The target is 2,3-diphosphoglycerate-dependent phosphoglycerate mutase from Lactobacillaceae.

Target sequence: MKTVTVYLVRHGQTYFNRYNRMQGWSDSPLTPKGIADAHTAGKRLQSITFDHCYSSDRGRAIHTAEILLSHNINTHIPFSQTELFREEFYGYFEGEDAGKTWVFAGSSHGTKTYEDIIKEYSLDATKDFLNEVDATGDAESATEYWTRLAKGFKWLREQARDGDKVLMVSHGTTIRSIVDKFGEKKFDIMHSPLNGSITTIQLTEEGITVLDYNNSEGDIPE

Starting nanobody, numbered sequentially along the chain: EVQLVESGGGLVQPGGSLRLSCAASGFDFSKAYLSWVRQAPGKGLEWIGRIFRSGVTQYNPSLKSLVTISRDNSKNTLYLQMNSLRAEDTATYYCAKIRPGYVAGDDFEYYEYWGQGTTVTVSS

Computed backbone of the complex, before any changes:
């Protein structure tokens, strides 16, 4: 059975993170703290021999990946980008104040915050609630979102060989959603992964196993 | 057509400093990963370092204290600053464009375009 280990890293802090703005397909630069945290993550990963590195095609993910790669003792790691592991697309709400956006999305469902929607409904419901109130129809529904990520995992399985170690720089909600779906309720998904944290999963032809979530300080599992 | 043209080489005294330039054309410089590589007379290629599109750098550990690589995307130009030059730094210096999808390092098969080089002589 083919087994691939994927080290998911949430990109470093950006200005939109600091300002609490919706940031899916929109993009803002890494902050000085985001750059520093990416360097720290790079040092923590420096001795792992990755067979390939991917990032989403968003600038914040690419910049973080470049910092991670600059620390690795293996200077030959192939690196490419994919649209398939982007953050959720928030449609019309890209760049908006996140607090106000989630009040708006949750109001007809009796919730006041993103966290309340997750608690009272689900993380997938946050996607459908936002899609419901996006008059353009552009925000990803849960079905559209998982269709895209399923294509991403299929593509990743096709690229990788048995025993490969893959570094993937992706996004907070994407990593959180993967852990929520496949983590068998063993992990605290009520908190987003920290910027620069490492989440470890295993891909097999039969499924996805979550080994660790939101690791910013400890030993990184294999 | 892709062109990489190095300049700024010449004769320099030991202990001196030199800044090399590489003018690029024929591709989107702002998205390219690039390296400096040198070849001393009678020797093989030696990777100096690379620069990612963001400006992040990684250097050959043996040269890290002596060199700085930078880029100016508004001028499509790559730079190599060398300090405290020694006789063993006498070489032809090349800029090279890394093949998309790779970071290359000292694996020279992953470089798709090379400049003609500029010669630096450090006289003792």
């Amino acid at each position: 059975m083919k087994t691939v280990t994927v080290y998911l890293v949430r990109h470093g802090q950006t200005y939109f993170n600091r300002y609490n703005r919706m940031q899916g397909w929109s993009d803002s630069p890494l902050t000085p703290k985001g750059i520093a945290d990416a360097h720290t993550a790079g040092k923590r990963l420096q001795s792992i021999t990755f067979d390939h590195c991917y990032s989403s095609d968003r600038g914040r993910a690419i910049h973080t990946a470049e910092i991670l790669l600059s620390h690795n003792i293996n200077t030959h790691i192939p690196f490419s980008q994919t649209e398939l592991f982007r953050e959720e697309f928030y449609g019309y709400f890209e760049g908006e104040d996140a607090g106000k956006t989630w009040v708006f999305a949750g109001s007809s469902h009796g919730t006041k915050t993103y966290e309340d929607i997750i608690k009272e409904y689900s993380l997938d419901a946050t996607k459908d609630f936002l899609n419901e109130v996006d008059a353009t129809g552009d925000a990803e529904s849960a079905t559209e979102y998982w269709t895209r990520l399923a294509k991403g995992f299929k593509w990743l399985r096709e690229q990788a060989r048995d025993g490969d170690k893959v570094l993937m720089v992706s996004h907070g909600t994407t990593i959180r959603s993967i852990v929520d779906k496949f983590g068998e309720k063993k992990f605290d998904i009520m908190h987003s992964p920290l910027n620069g944290s490492i989440t470890t999963i295993q891909l097999t032809e039969e499924g996805i196993t979550v080994l660790d979530y939101n690791n910013s300080e400890g030993d990184i599992p294999e | 057509e892709v062109q990489l043209v190095e300049s700024g080489g010449g004769l320099v005294q030991p202990g001196g400093s030199l800044r090399l330039s590489c003018a690029a054309s024929g591709f989107d410089f702002s998205k390219a990963y690039l390296s400096w590589v040198r070849q001393a007379p009678g020797k093989g290629l030696e990777w100096i370092g690379r620069i990612f599109r963001s400006g992040v750098t990684q250097y050959n550990p043996s040269l890290k204290s002596l060199v700085t690589i930078s880029r100016d995307n508004s001028k499509n130009t790559l730079y190599l600053q060398m300090n405290s030059l020694r006789a063993e730094d006498t070489a032809t210096y090349y800029c090279a464009k890394i093949r998309p999808g790779y970071v290359a390092g000292d694996d020279f098969e992953y470089y798709e375009y090379w400049g003609q080089g500029t010669t630096v002589t450090v006289s003792s």

Every structure and effect on binding described here is a computed prediction, not a measurement.

## Candidate 1

Q: Does the binder's Asp106→Ser variant, in CDR3, show enhanced predicted affinity over the starting design?

A: Yes, enhanced. Ser106 gives up the aspartate's hydrogen bond to target His76, but binder Asp107 now bonds to that histidine and Tyr110 rests against it. The benefit may come through these neighbours. This becomes the working design.

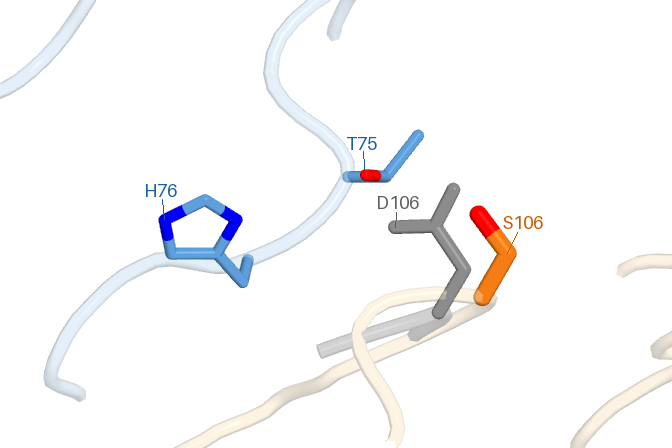
Asp106→Ser near target Thr75 and His76, with the old side chain gray, the new one orange and target residues blue. Only one of the repeated predictions is pictured each time, with dashes for its possible hydrogen bonds; the text follows the consensus of the predictions, so the two can differ.

## Candidate 2

Q: Where is Tyr33→Glu, in CDR1, predicted to land relative to the working design?

A: Below it. Tyr33 hydrogen-bonds to target Glu66 and lies against both Glu66 and Phe79. Glutamate keeps no steady contact, and its negative charge probably suits Glu66 poorly.

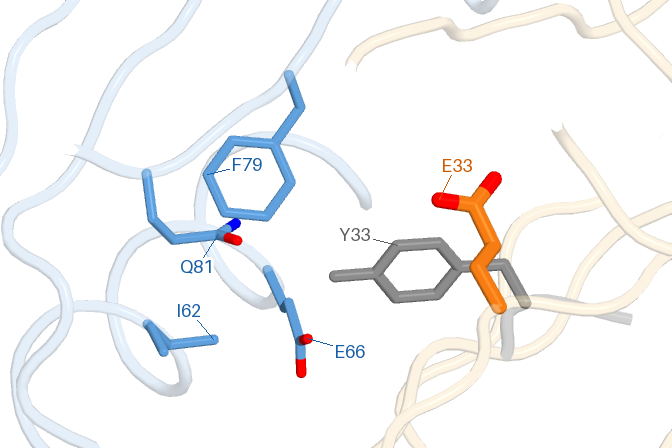
Tyr33→Glu near target Glu66 and Phe79.

## Candidate 3

Q: Does Val56→Ala, in CDR2, leave modelled binding better or worse than the working design's?

A: Much worse. Valine sits against Glu66 and Ile67 on a target helix, whereas alanine only grazes Glu66 and Ser70. A methyl group seems too small to cover this patch.

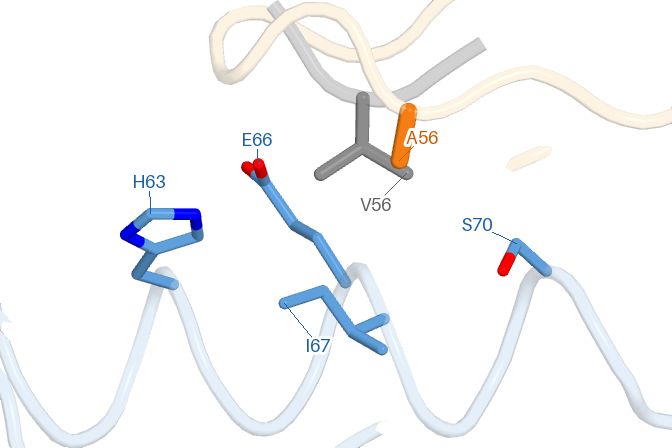
Val56→Ala near target Glu66, Ile67 and Ser70.

## Candidate 4

Q: Does Arg53→Asn/Asp107→Ser enhance computed affinity over the working design?

A: No, it diminishes it. In CDR2, Asn53 loses arginine's contact with target Ile62, and neighbouring Ser54 loosens its hold on target His63 and Glu66. In CDR3, Ser107 keeps the hydrogen bond to target His76 but loses the one to Thr75. This pair alone cannot show which substitution is responsible.

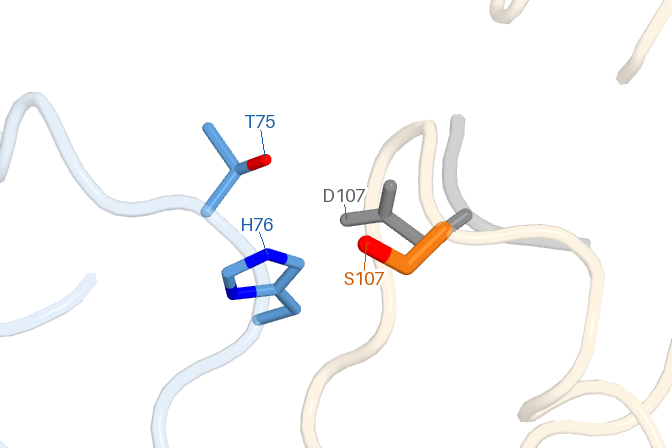
Asp107→Ser near target Thr75 and His76.

## Candidate 5

Q: Where does the prediction place Tyr102→Gly/Gly105→Ser, both in CDR3, relative to the working design?

A: Below it. Gly102 has no ring to lay against target Pro78. Ser105 trades glycine's backbone-to-backbone bond with target Thr75 for other hydrogen bonds, to the Thr75 backbone and His76. Losing the ring may outweigh these contacts, though the two effects cannot be separated.

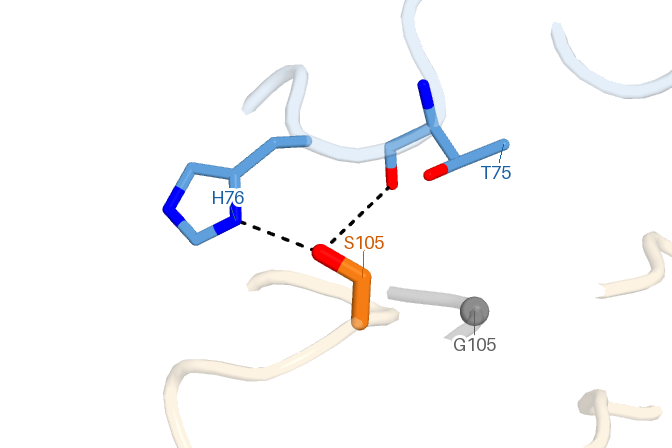
Gly105→Ser near target Thr75 and His76.

## Candidate 6

Q: With Val103→Phe in CDR3, is the nanobody expected to bind better or worse than the working design?

A: Far worse. Valine nestles among target Leu69, Ile77 and Phe79, while its backbone hydrogen-bonds to that of Ile77. Phenylalanine reaches target Thr75 but loses Phe79 and the backbone bond. Although also hydrophobic, the ring may be too bulky to let the backbones pair.

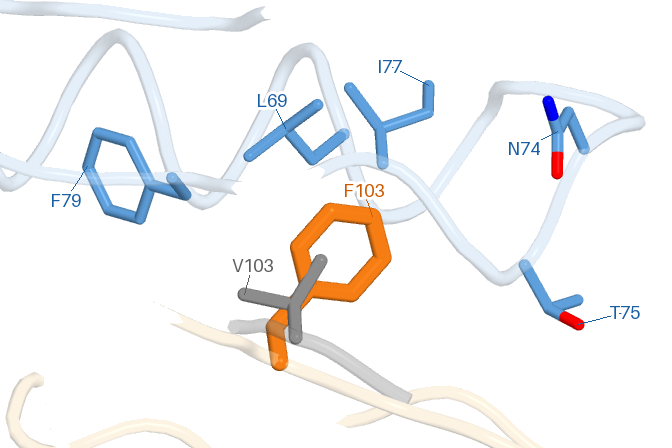
Val103→Phe near target Leu69, Thr75, Ile77 and Phe79.

## Candidate 7

Q: Does Arg53→Asn alone show enhanced predicted affinity over the working design?

A: No, diminished. Contact with target Ile62 disappears again, along with the backbone hydrogen bond between binder Ser54 and target Glu66. Binder Gly105 also loses its bond to target Thr75. Asn53 is therefore unfavorable even without Ser107.

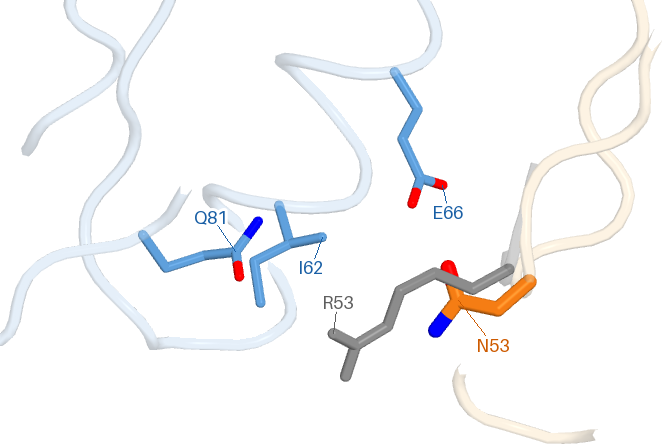
Arg53→Asn near target Ile62, Glu66 and Gln81.

## Candidate 8

Q: Where does Tyr33→Val land in modelled binding, relative to the working design?

A: Far below it. Valine retains none of tyrosine's contacts with target Glu66 and Phe79. Since valine is uncharged, repulsion cannot be the only way to lose here; reach and hydrogen bonding probably matter.

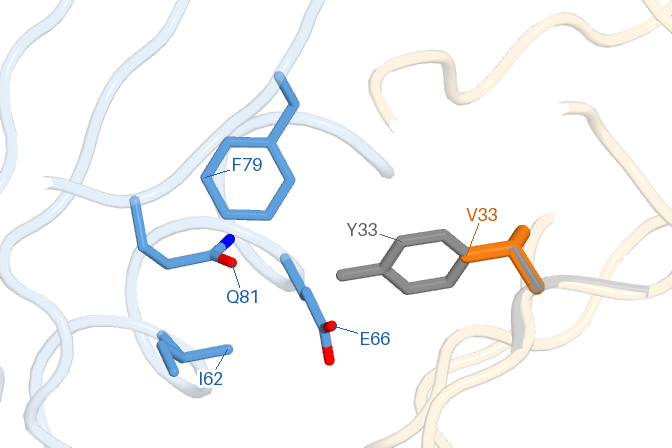
Tyr33→Val near target Glu66 and Phe79.

## Candidate 9

Q: Does Tyr33→Met leave predicted binding better or worse than the working design's?

A: Worse. Methionine also fails to settle on target Glu66 or Phe79, and CDR3 loses packing against target Ile77 and Pro78. Together, the replacements at position 33 suggest that this spot favors an aromatic ring bearing a hydroxyl.

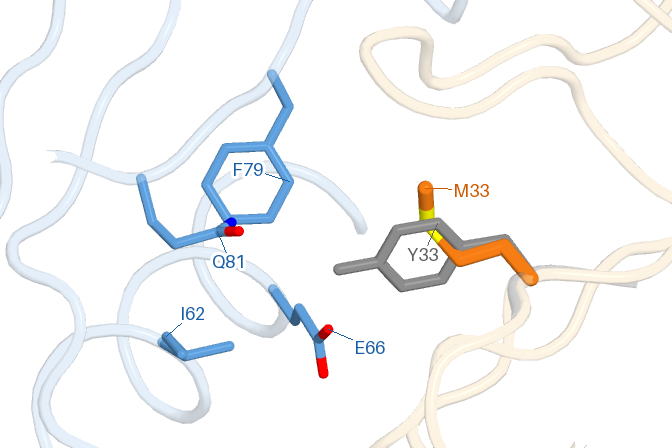
Tyr33→Met near target Glu66 and Phe79.

## Candidate 10

Q: Is Val56→His expected to enhance affinity over the working design?

A: No, predicted affinity is greatly diminished. Histidine keeps contact with target Ile67 and adds a hydrogen bond to His63, but no longer rests on Glu66. With both smaller alanine and larger histidine faring badly, valine's compact, branched shape appears to matter more than an added polar contact.

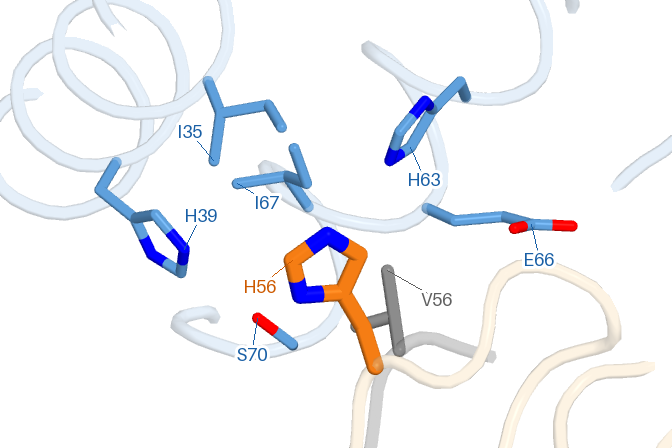
Val56→His near target His63, Glu66 and Ile67.

## Candidate 11

Q: Where is Ala104→Ser/Asp107→Asn, in CDR3, computed to land relative to the working design?

A: Above it. Where alanine only brushes the target, Ser104 hydrogen-bonds to target His76. Asn107 gives up aspartate's bonds to target Thr75 and His76 but still leans on the histidine, as binder Tyr102 now does too. The rearrangement around His76 may explain the gain, though neither substitution can be credited alone. Both enter the working design.

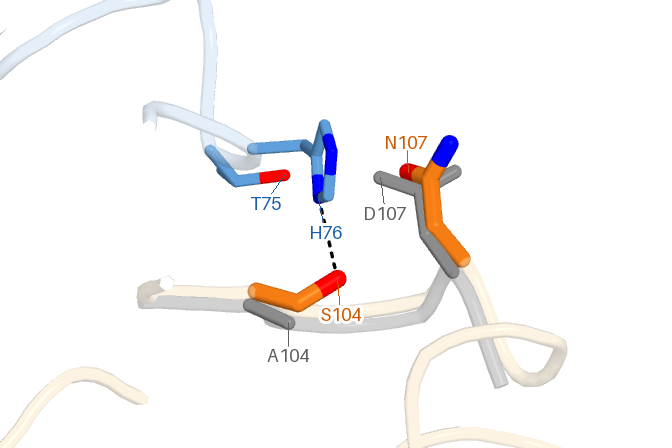
Ala104→Ser/Asp107→Asn near target Thr75 and His76.

## Candidate 12

Q: Does Tyr102→Phe make modelled binding better or worse than the working design's?

A: Worse. Either ring lies against target His76 and Pro78, so the contacts do not explain why removing the hydroxyl hurts.

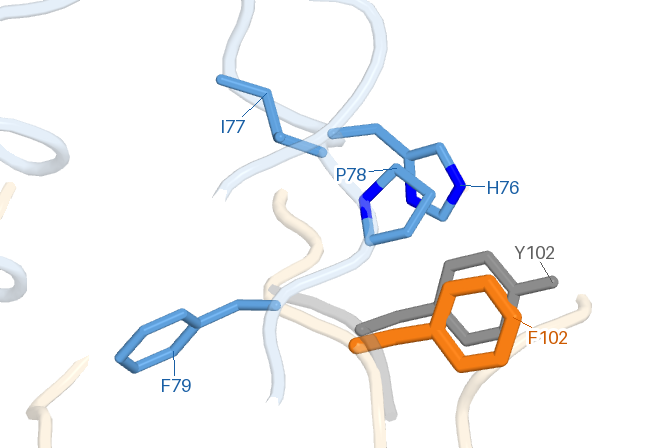
Tyr102→Phe near target His76 and Pro78.

## Candidate 13

Q: Does the Arg53→Gln variant show enhanced computed affinity over the working design?

A: Yes, enhanced. By this stage Arg53 only skims target Ile62, Glu66 and Gln81, and glutamine likewise skims Ile62 and Glu66. Binder Phe52 even loses contact with target Leu69, so the contacts leave the gain unexplained. Gln53 joins the working design.

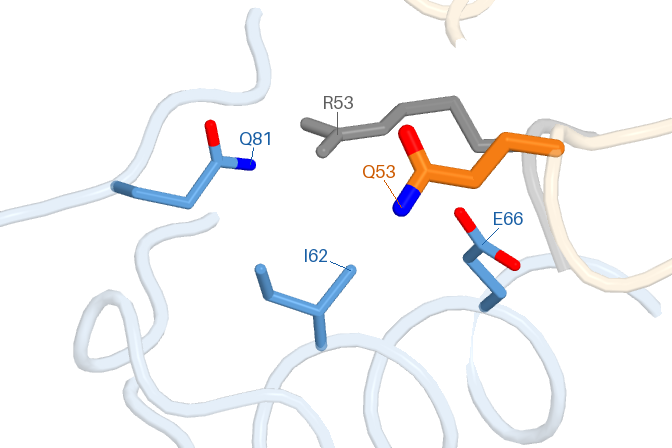
Arg53→Gln near target Ile62, Glu66 and Gln81.

## Candidate 14

Q: Where does the prediction put Arg50→Gly, in CDR2, relative to the working design?

A: Far below it. Arginine lies against Thr75 in a target loop and hydrogen-bonds to its backbone; glycine does neither. Binder Tyr33 also lets go of target Glu66 and Phe79, suggesting that Arg50 helps position the wider interface.

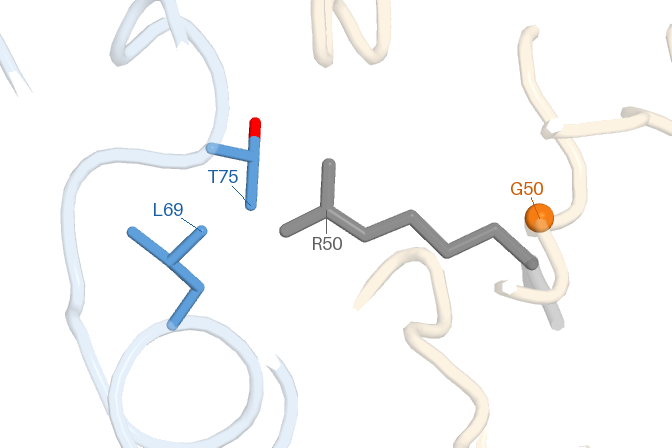
Arg50→Gly near target Leu69 and Thr75.

## Candidate 15

Q: Is the Gln53→Asp/Gly101→Asn variant predicted to bind better or worse than the working design?

A: Much worse. In the working design, Gly101 of CDR3 pairs its backbone with that of target Phe79, while Gln53 makes only glancing contact. The variant cannot be placed reliably, so its contacts are unknown. Asparagine might disturb the backbone pairing, or aspartate might repel target Glu66.

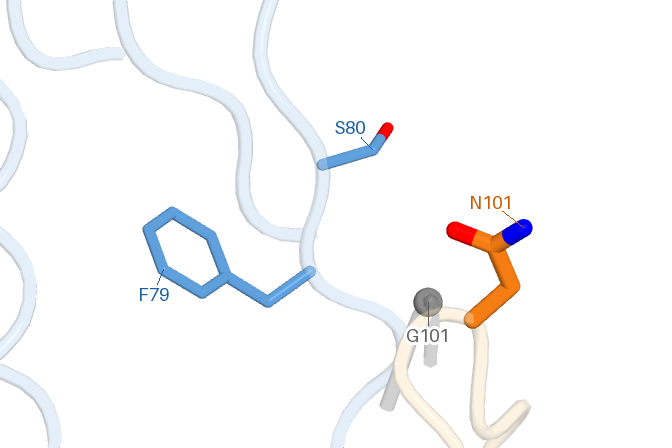
Gly101→Asn near target Phe79 and Ser80, with the variant laid onto the working design's pose.

## Candidate 16

Q: Does Ser54→Asn/Ser104→Gln enhance predicted affinity over the working design?

A: No, it diminishes it sharply. Ser54 in CDR2 touches target His63 and hydrogen-bonds to Glu66, while Ser104 bonds to target His76. The larger amides may not fit where the serines do, but the variant's placement is too uncertain to show new contacts, and neither substitution is tested alone.

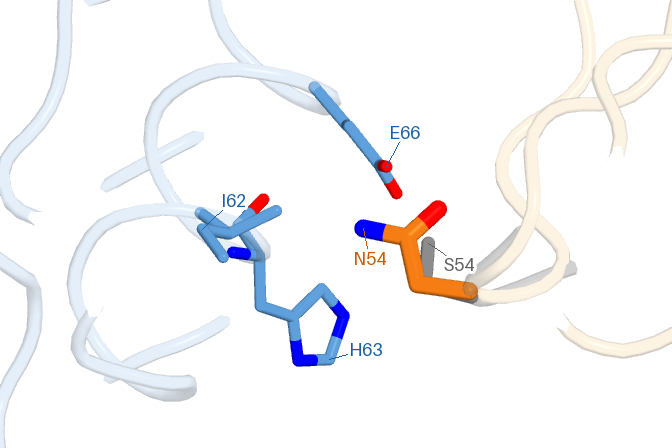
Ser54→Asn near target Ile62, His63 and Glu66, with the variant laid onto the working design's pose.

## The resulting design

The best design is candidate 13, carrying Arg53→Gln/Ala104→Ser/Asp106→Ser/Asp107→Asn. It is predicted to bind far better than the starting nanobody, with a confidently modelled interface.

Final sequence: EVQLVESGGGLVQPGGSLRLSCAASGFDFSKAYLSWVRQAPGKGLEWIGRIFQSGVTQYNPSLKSLVTISRDNSKNTLYLQMNSLRAEDTATYYCAKIRPGYVSGSNFEYYEYWGQGTTVTVSS

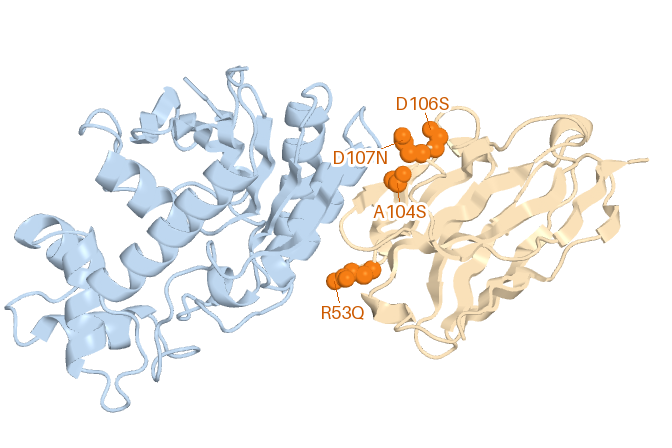
The final complex, with the target pale blue, the binder pale orange and the side chains that differ from the start as orange spheres.

## What this target wants

Along the target helix around Glu66, the predictions favor a binder with Tyr33 bridging to target Phe79, a small hydrogen-bonding Ser54, and a compact hydrophobic Val56 against target Ile67. Binder Arg50 supplies a long hydrogen-bond donor for the backbone of target Thr75. Binder Trp47, Phe52, Gln58 and Tyr110 also make contact, but alternatives there are untested.

Along the target strand from His76 to Phe79, the predictions favor CDR3 backbone pairing through Gly101 and Val103, extended by Gly105 to target Thr75. They also favor surrounding target His76 with binder Tyr102, Ser104 and Asn107. Every improvement includes exchanging a charged side chain for a neutral polar one, at binder position 53, 106 or 107, but identity matters: glutamine helps at 53, whereas asparagine hurts in an earlier working design.

The predictions argue against replacing the binder's tyrosines at 33 and 102, resizing Val56, enlarging Val103 or stripping away Arg50. Larger side chains at 54, 101, 104 and 105 also look risky, though that evidence comes only from paired substitutions.